# A nanobody against a putative U5 snRNP helicase

An aspartate on a helix, with an arginine one turn away and hydrophobic side chains close by, marked this site on a putative U5 small nuclear ribonucleoprotein helicase from Spirurina. The target sequence may represent a single domain of the protein.

Target: MAHVCLEKVLWCLQATELGRIASHFYCTYETMQTYNQLLKATATEIDLFRIFSMSAEFKHIMVREEEKLELQKLAEHVPVPIKESLEESSAKVNVLLQAYISQLKLEGFALQSDMVFISQSAGRLFRALFEIVLWRGWAHLAQVCDFL

Starting nanobody (VHH, 125 residues): QVQLVESGGGSVQAGGSLRLSCAASGRTSLIAVMAWFRQAPGKERENVAVIKWYEGNTYYAESVKGRFTISRDNAKNTVYLQMNSLKPEDTAVYYCAASLLEGRGEFGPEDANYWGQGTQVTVSS

Predicted starting complex, target first:
């Protein structure tokens, strides 16, 4: 986001805890807006993975036709249920993150490449999500965020 | 990113039936919960019926249980409220709501991420 979402602009615009969190963890303005808008005290573990999967950093990750059967199989073995359609790009991100966490083997090279990209961002993005939860005082959600 | 449009409201005599529709557009595959709320003049908006999108679990306000049914059409991304045995006290503006989170506990107005514009239902005696 060249107009407003440069890290310095996000930092200055907020002068708030969201801006500090975004700058500290190198998260886009769009991602922080998504987290801020969707996070609620009533969120479940399923909800947290879905929110992560909607991060703007993953907009380029698309479901390829040849990946659909493998994604379906992977979804059966991930620890947190995938409720949304596996044709959604965010569902693919969710599955791949969980496959990474669970050390599931992938056969498709493009899937492996996408999983590596997701894993490189996962730590800092989950830390940012965790900090928003702490900032809002939702201790029960902090316990659900055991991924680091 | 989600737009909700209600339809099917109108006037009906007590004992009659109406079916409300709420069509969702945009990133509708991300919806986890849809619900109907209503607001009568001078009263607070209240939950009427809730459907958990993926498993299809439904919940109803006690005042409408047995008379109203919430359902969905997966192909059309549309939620319905079938209202039978209507009473004058059912007169209100009915609002469709959606959430991207399943959440825990009862679904209240504060849990909704998106709202429709509302559709008027009038039940005359």
């Amino acid at each position: 986001m060249a107009h407003v979402c440069l890290e310095k602009v996000l930092w200055c615009l907020q002068a708030t805890e969201l801006g500090r969190i975004a700058s500290h963890f190198y998260c886009t303005y769009e991602t922080m807006q998504t987290y801020n808008q969707l996070l609620k005290a009533t969120a479940t573990e399923i909800d947290l993975f879905r929110i992560f999967s909607m991060s703007a950093e993953f907009k380029h990750i698309m479901v390829r036709e040849e990946e659909k059967l493998e994604l379906q199989k992977l979804a059966e073995h991930v620890p947190v249920p995938i409720k949304e359609s596996l044709e959604e790009s965010s569902a693919k991100v969710n599955v791949l993150l969980q496959a990474y966490i669970s050390q599931l083997k992938l056969e498709g090279f493009a899937l492996q490449s996408d999983m590596v990209f997701i894993s490189q961002s996962a730590g800092r993005l989950f830390r940012a999500l965790f900090e928003i939860v702490l900032w809002r005082g939702w201790a029960h959600l902090a316990q659900v965020c055991d991924f680091l | 990113q989600v737009q909700l449009v209600e339809s099917g409201g109108g006037s009906v005599q007590a004992g009659g039936s109406l079916r409300l529709s709420c069509a969702a557009s945009g990133r509708t595959s991300l919806i986890a919960v849809m619900a109907w709320f209503r607001q009568a003049p001078g009263k607070e908006r209240e939950n009427v019926a809730v459907i958990k999108w993926y498993e299809g679990n439904t919940y109803y306000a006690e005042s409408v249980k047995g008379r109203f049914t919430i359902s969905r059409d997966n192909a059309k991304n549309t939620v319905y409220l079938q209202m039978n045995s209507l009473k004058p006290e059912d007169t209100a503006v009915y609002y469709c709501a959606a959430s991207l989170l399943e959440g825990r506990g009862e679904f209240g107005p504060e849990d909704a991420n998106y709202w429709g514009q509302g559709t008027q239902v009038t039940v005359s005696s």

Numbering is sequential along each chain and follows no antibody scheme. The aspartate, target D47, shared the helical part of the site with L38, R50 and I51, while target T42, T44, K83, E84 and E88 lay in loops. All structures here were predicted, and every verdict on binding came from scoring those models rather than from measurement. Each mutant was compared with the parent, meaning the best design up to that point.

## CDR2 and CDR3 across the site

The first mutant combined Y54N in CDR2 with L100N in CDR3. Y54 had rested against target K83 and E84, while L100 lay against target L38 and hydrogen-bonded through its backbone to R50. Predicted affinity decreased sharply, and no reliable binding pose emerged. Both edits replaced a sizeable nonpolar surface with a small amide, which probably cost packing, though their effects could not be separated.

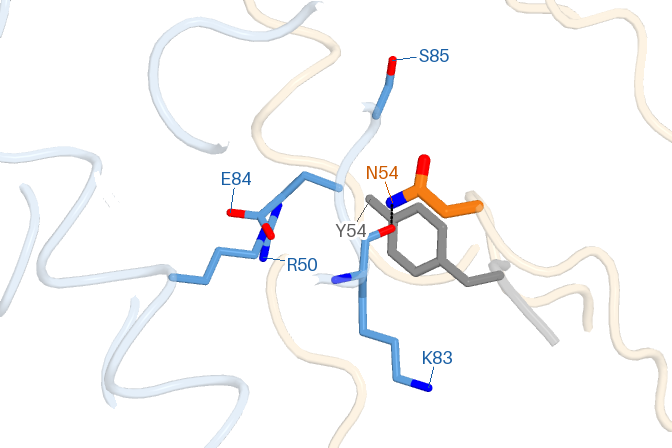
Y54N beside target R50, K83, E84 and S85, with the old side chain in gray, the new one in orange and target residues in blue. Here and below, any dashes link polar atoms that lie close in one sampled model; the text goes by what most predictions agree on, which may be fewer bonds.

N113W changed a residue late in CDR3 that had only grazed target Q37, L38 and K40. This mutant was predicted to bind far worse. It could not be placed on the target with confidence, so there were no new contacts to inspect. A position so near the surface may have had too little room for an indole ring.

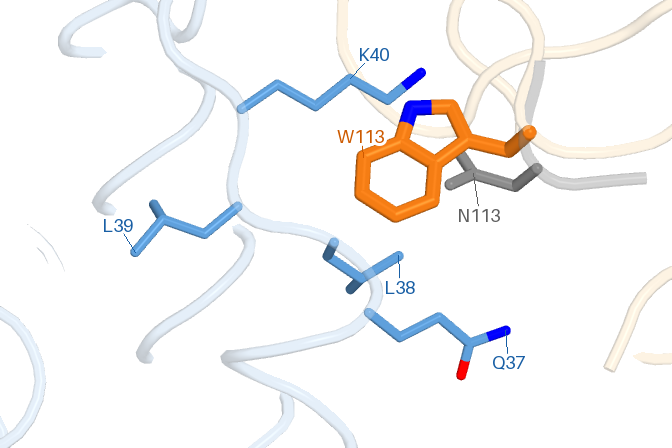
N113W with target Q37, L38, L39 and K40.

L101R put a long, charged side chain in place of a CDR3 leucine that had packed against target D47 and I51. The result was a large decrease in predicted affinity, with no dependable model of the complex. Although arginine might in principle pair with D47, the position probably needed a nonpolar group next to I51, and target K40 and R50 already supplied positive charge nearby.

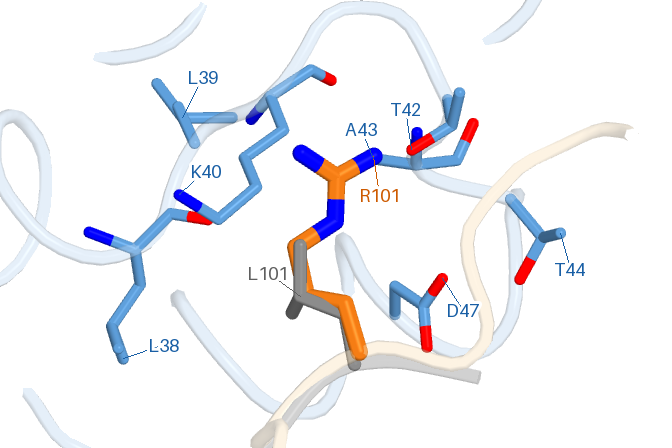
L101R laid onto the parent's pose, near target L38, K40, T42 and D47.

L101S exchanged the same leucine, with its contacts to target D47 and I51, for a small polar residue. It too was predicted to bind much worse, and its pose was uncertain. Serine could hardly have been too bulky, so the loss of hydrophobic packing was the simplest explanation covering both substitutions.

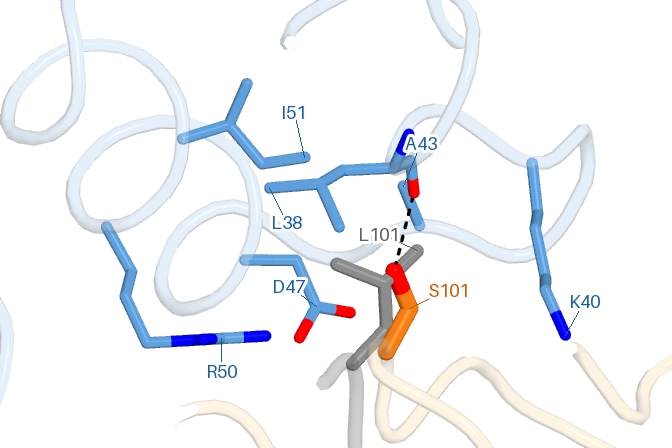
L101S among target L38, K40, D47, R50 and I51.

## Along the CDR3 loop

S99D added a negative charge at a CDR3 position that had made no consistent contact with the target. Predicted affinity increased, and this mutant became the parent. D99 formed a salt bridge with target K40, and binder L101 picked up packing against target L38. Elsewhere, binder L30 lost its packing on target M54, as did binder E55 on target K83. Giving the lysine a charged partner apparently outweighed those losses.

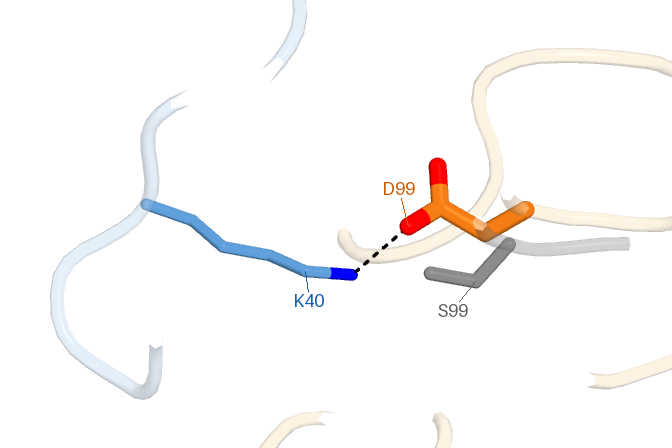
S99D and target K40.

E102D shortened by one methylene a glutamate that had formed a salt bridge with target K83 and a backbone hydrogen bond to D47. Although the charge was unchanged, predicted affinity decreased steeply and no trustworthy pose was found. Aspartate has less reach and different backbone preferences, so it may have disturbed the stretch of CDR3 that lay against D47.

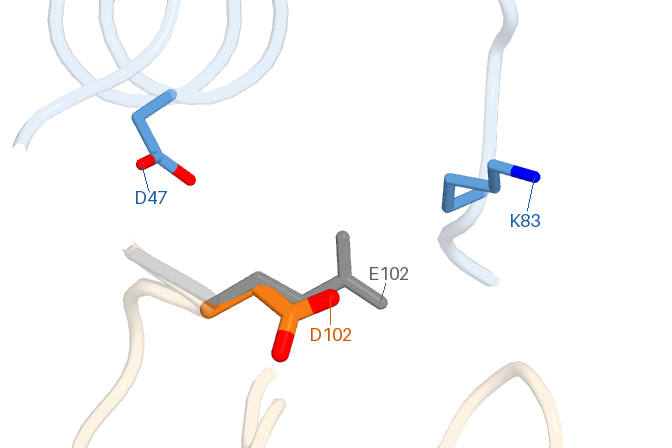
E102D with target D47 and K83.

The next mutant paired R104D with N113W. R104 had made a backbone-to-backbone hydrogen bond with target T42 and packed against T42 and T44, while N113 brushed target Q37 and L38. The pair was predicted to bind far worse, without a credible pose. The tryptophan had already had that effect alone, so the result said little about R104D.

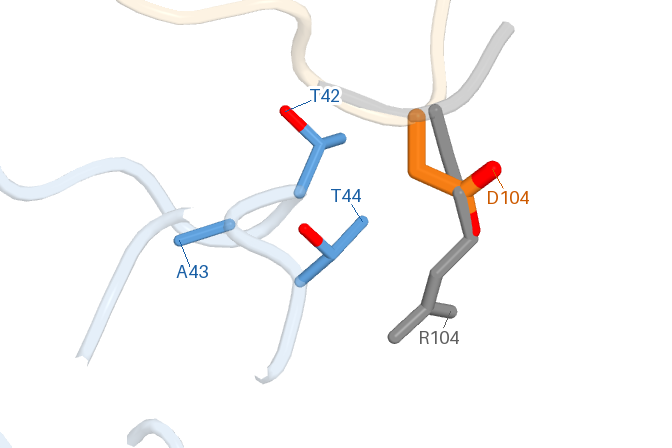
R104D, one edit of the pair, beside target T42, A43 and T44.

N113L placed a nonpolar residue of similar size where asparagine had been in faint contact with target Q37 and L38. Predicted affinity was essentially unchanged, and the parent was kept. L113 packed against target Q37, but binder L101 lost its packing on target L38. The two changes may have cancelled, and the position evidently accepted a medium-sized side chain more readily than tryptophan.

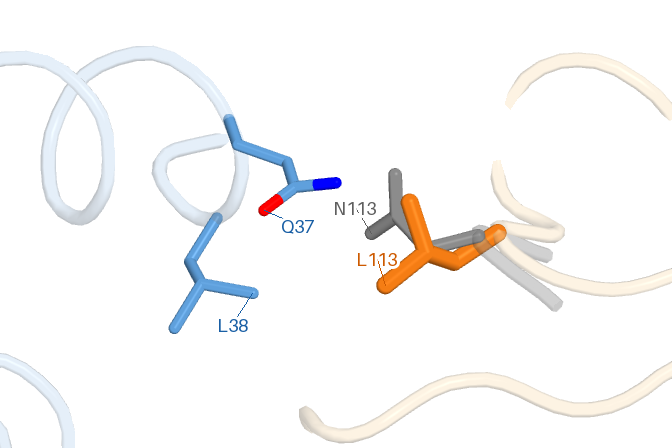
N113L next to target Q37 and L38.

## The flanks and the L38 patch

Y54F removed the hydroxyl from the ring lying on target K83 and E84. It came together with R104D, at the arginine that had packed on target T42 and T44 and shared a backbone hydrogen bond with T42. This mutant was predicted to bind better, and both edits were carried forward.

F54 kept the tyrosine's contacts and also reached target R50, while binder L30 regained target M54. D104 lost the arginine's packing but retained the hydrogen bond, which needs no particular side chain. Better seating of the ring could have helped, as could less positive charge near target K40, but neither edit was tested alone.

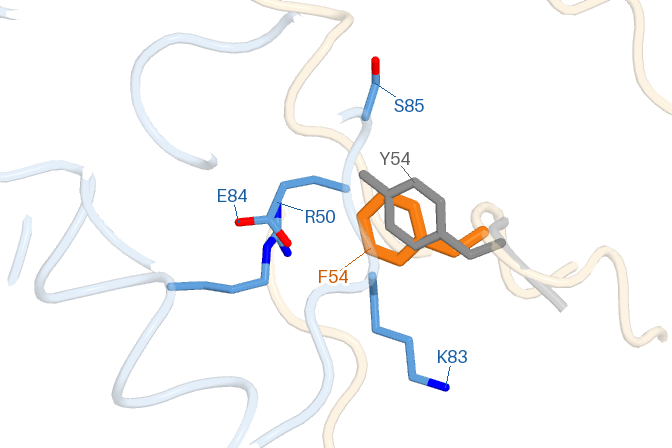
Y54F, one edit of the pair, against target R50, K83, E84 and S85.

L100D and L101R together put charges on the adjacent CDR3 leucines. L100 had packed on target L38 and made a backbone hydrogen bond to R50. In this parent, L101 touched target L38, K40, D47 and I51, and its backbone hydrogen-bonded to K40. Predicted affinity decreased greatly, and the complex could not be modelled reliably. Removing the hydrophobic middle of the interface was the likely cause, although the earlier result for L101R left the share of L100D unknown.

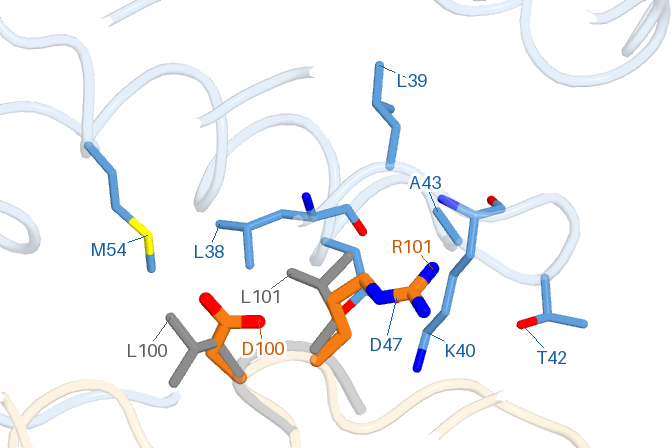
L100D and L101R laid onto the parent's pose, with target L38, K40, D47 and M54.

N113S shortened a side chain that by now packed against target Q37 and hydrogen-bonded to its backbone. The mutant was predicted to bind worse. S113 hydrogen-bonded to target K40 instead, and binder E102 recovered a salt bridge with target K83 that the parent lacked. These gains apparently did not make up for leaving Q37, which both asparagine and leucine had been long enough to pack against.

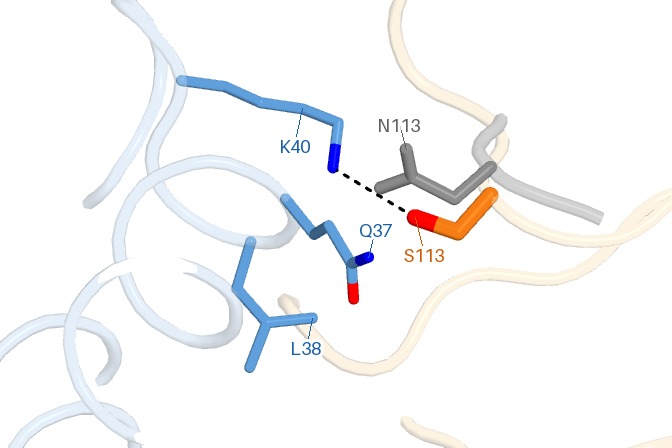
N113S near target Q37, L38 and K40.

A32L in CDR1 was combined with N113R. A32 had made only glancing contact with target R50, and N113 had its packing and hydrogen bond at target Q37. A large decrease in predicted affinity followed, leaving no convincing pose. Both edits added bulk close to the target, and the arginine also brought positive charge toward target K40, so either could have been responsible.

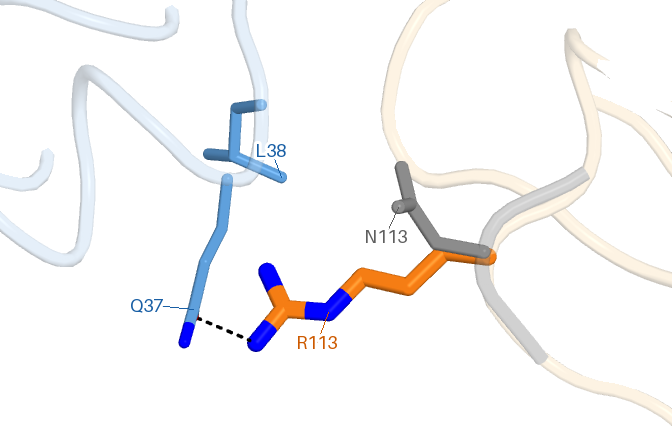
N113R, one edit of the pair, beside target Q37 and L38.

## Around D47 and the CDR1 edge

L101I moved the branch point of the side chain that sat among target L38, K40, D47 and I51, at a position whose backbone hydrogen-bonded to K40. Predicted affinity increased, making this mutant the parent. I101 kept all the same partners, and binder D104 gained packing against target T44. The contacts alone hardly explained the gain, but the β-branched side chain may have fitted more snugly or steadied the loop.

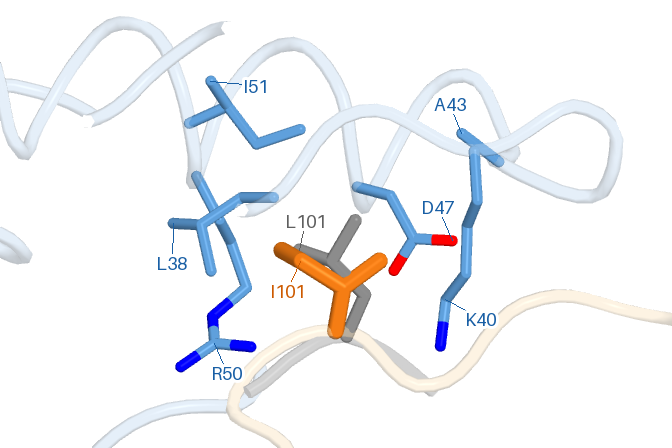
L101I among target L38, K40, D47, R50 and I51.

S29N and A32Q introduced two amides into CDR1. S29 had packed against target E88 and hydrogen-bonded to it, while A32 scarcely reached target R50. The mutant was predicted to bind worse. N29 kept the E88 contacts and added target S85, Q32 packed on target R50 and hydrogen-bonded to the backbone of K83, and binder E102 again paired with K83. However, binder F54 lost its contact with R50. The glutamine may have crowded the ring away, though the effect could not be assigned to one edit.

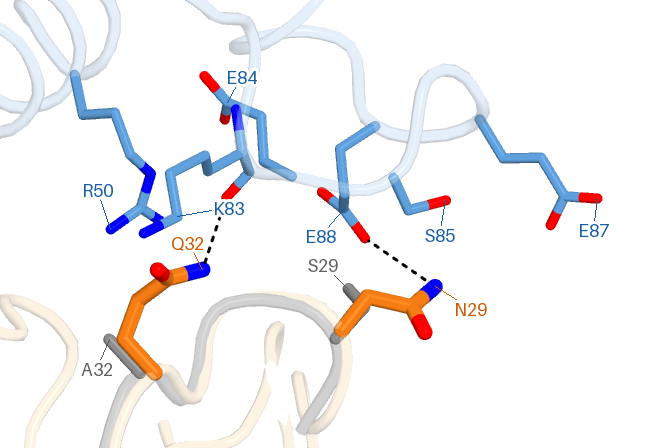
S29N and A32Q with target R50, K83, E84, S85 and E88.

I101Q substituted a polar amide for the isoleucine that packed on target L38, K40, D47 and I51 and made the backbone hydrogen bond to K40. Predicted affinity decreased drastically, and no pose could be trusted. Glutamine is neutral and of broadly similar size, so together with arginine and serine it pointed to a need for hydrophobic character here.

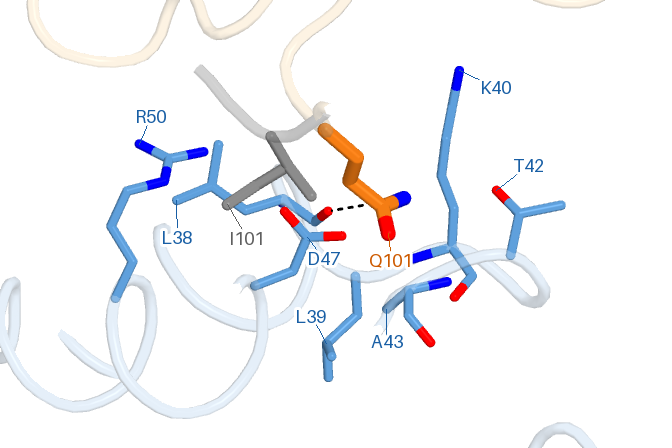
I101Q surrounded by target L38, K40, T42, D47 and R50.

G103N added a side chain to the CDR3 glycine whose backbone had hydrogen-bonded to target D47. This mutant was predicted to bind worse and was not kept. N103 retained that bond, packed on target K40 and T42, and hydrogen-bonded to T42 and the backbone of A43. Meanwhile, binder I101 lost both its packing and its backbone hydrogen bond with K40. The new side chain probably made its contacts at the expense of more useful ones.

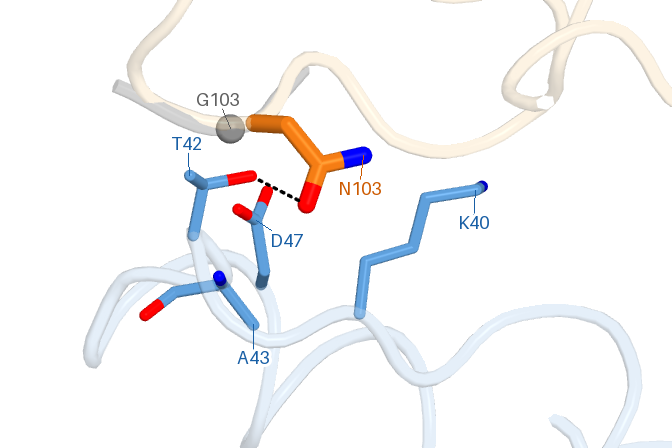
G103N with target K40, T42, A43 and D47.

## The whole interface

The best design overall carried Y54F, S99D, L101I and R104D. It was predicted to bind far better than the starting nanobody, and its interface was modelled with confidence.

Final nanobody: QVQLVESGGGSVQAGGSLRLSCAASGRTSLIAVMAWFRQAPGKERENVAVIKWFEGNTYYAESVKGRFTISRDNAKNTVYLQMNSLKPEDTAVYYCAADLIEGDGEFGPEDANYWGQGTQVTVSS

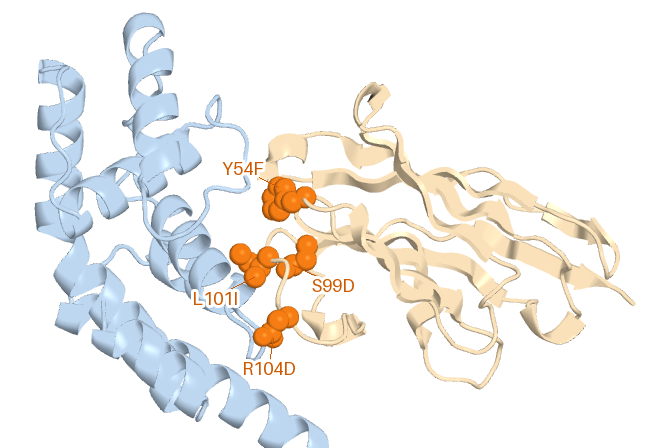
The final complex, with the target in pale blue, the binder in pale orange and the side chains that differ from the start as orange spheres.

The predictions favored a CDR3 with a hydrophobic center and a backbone hydrogen-bonded to target K40, T42, D47 and R50. Binder position 101 needed an aliphatic side chain against target L38 and I51, with isoleucine preferred to leucine. Beside it, D99 supplied a negative charge for target K40. L100 stayed against target L38, although it was only ever changed alongside other edits. Glutamate was preferred to aspartate at 102, even though the final model lacked its salt bridge, and glycine was preferred to asparagine at 103. Position 104 held target T42 through its backbone and accepted aspartate.

On the flanks, the models favored a medium-sized residue at binder position 113, asparagine or leucine, against target Q37. The best design also kept an aromatic ring at 54 over target R50, K83 and E84, E55 paired with target K83, and S29 and L30 against target E88, with L30 also reaching R50 and M54.

The predictions argued against polar or charged residues at binder position 101, very large or small ones at 113, and enlarging S29 and A32 together. They also disfavored edits that added contacts while displacing those already made by a neighboring residue.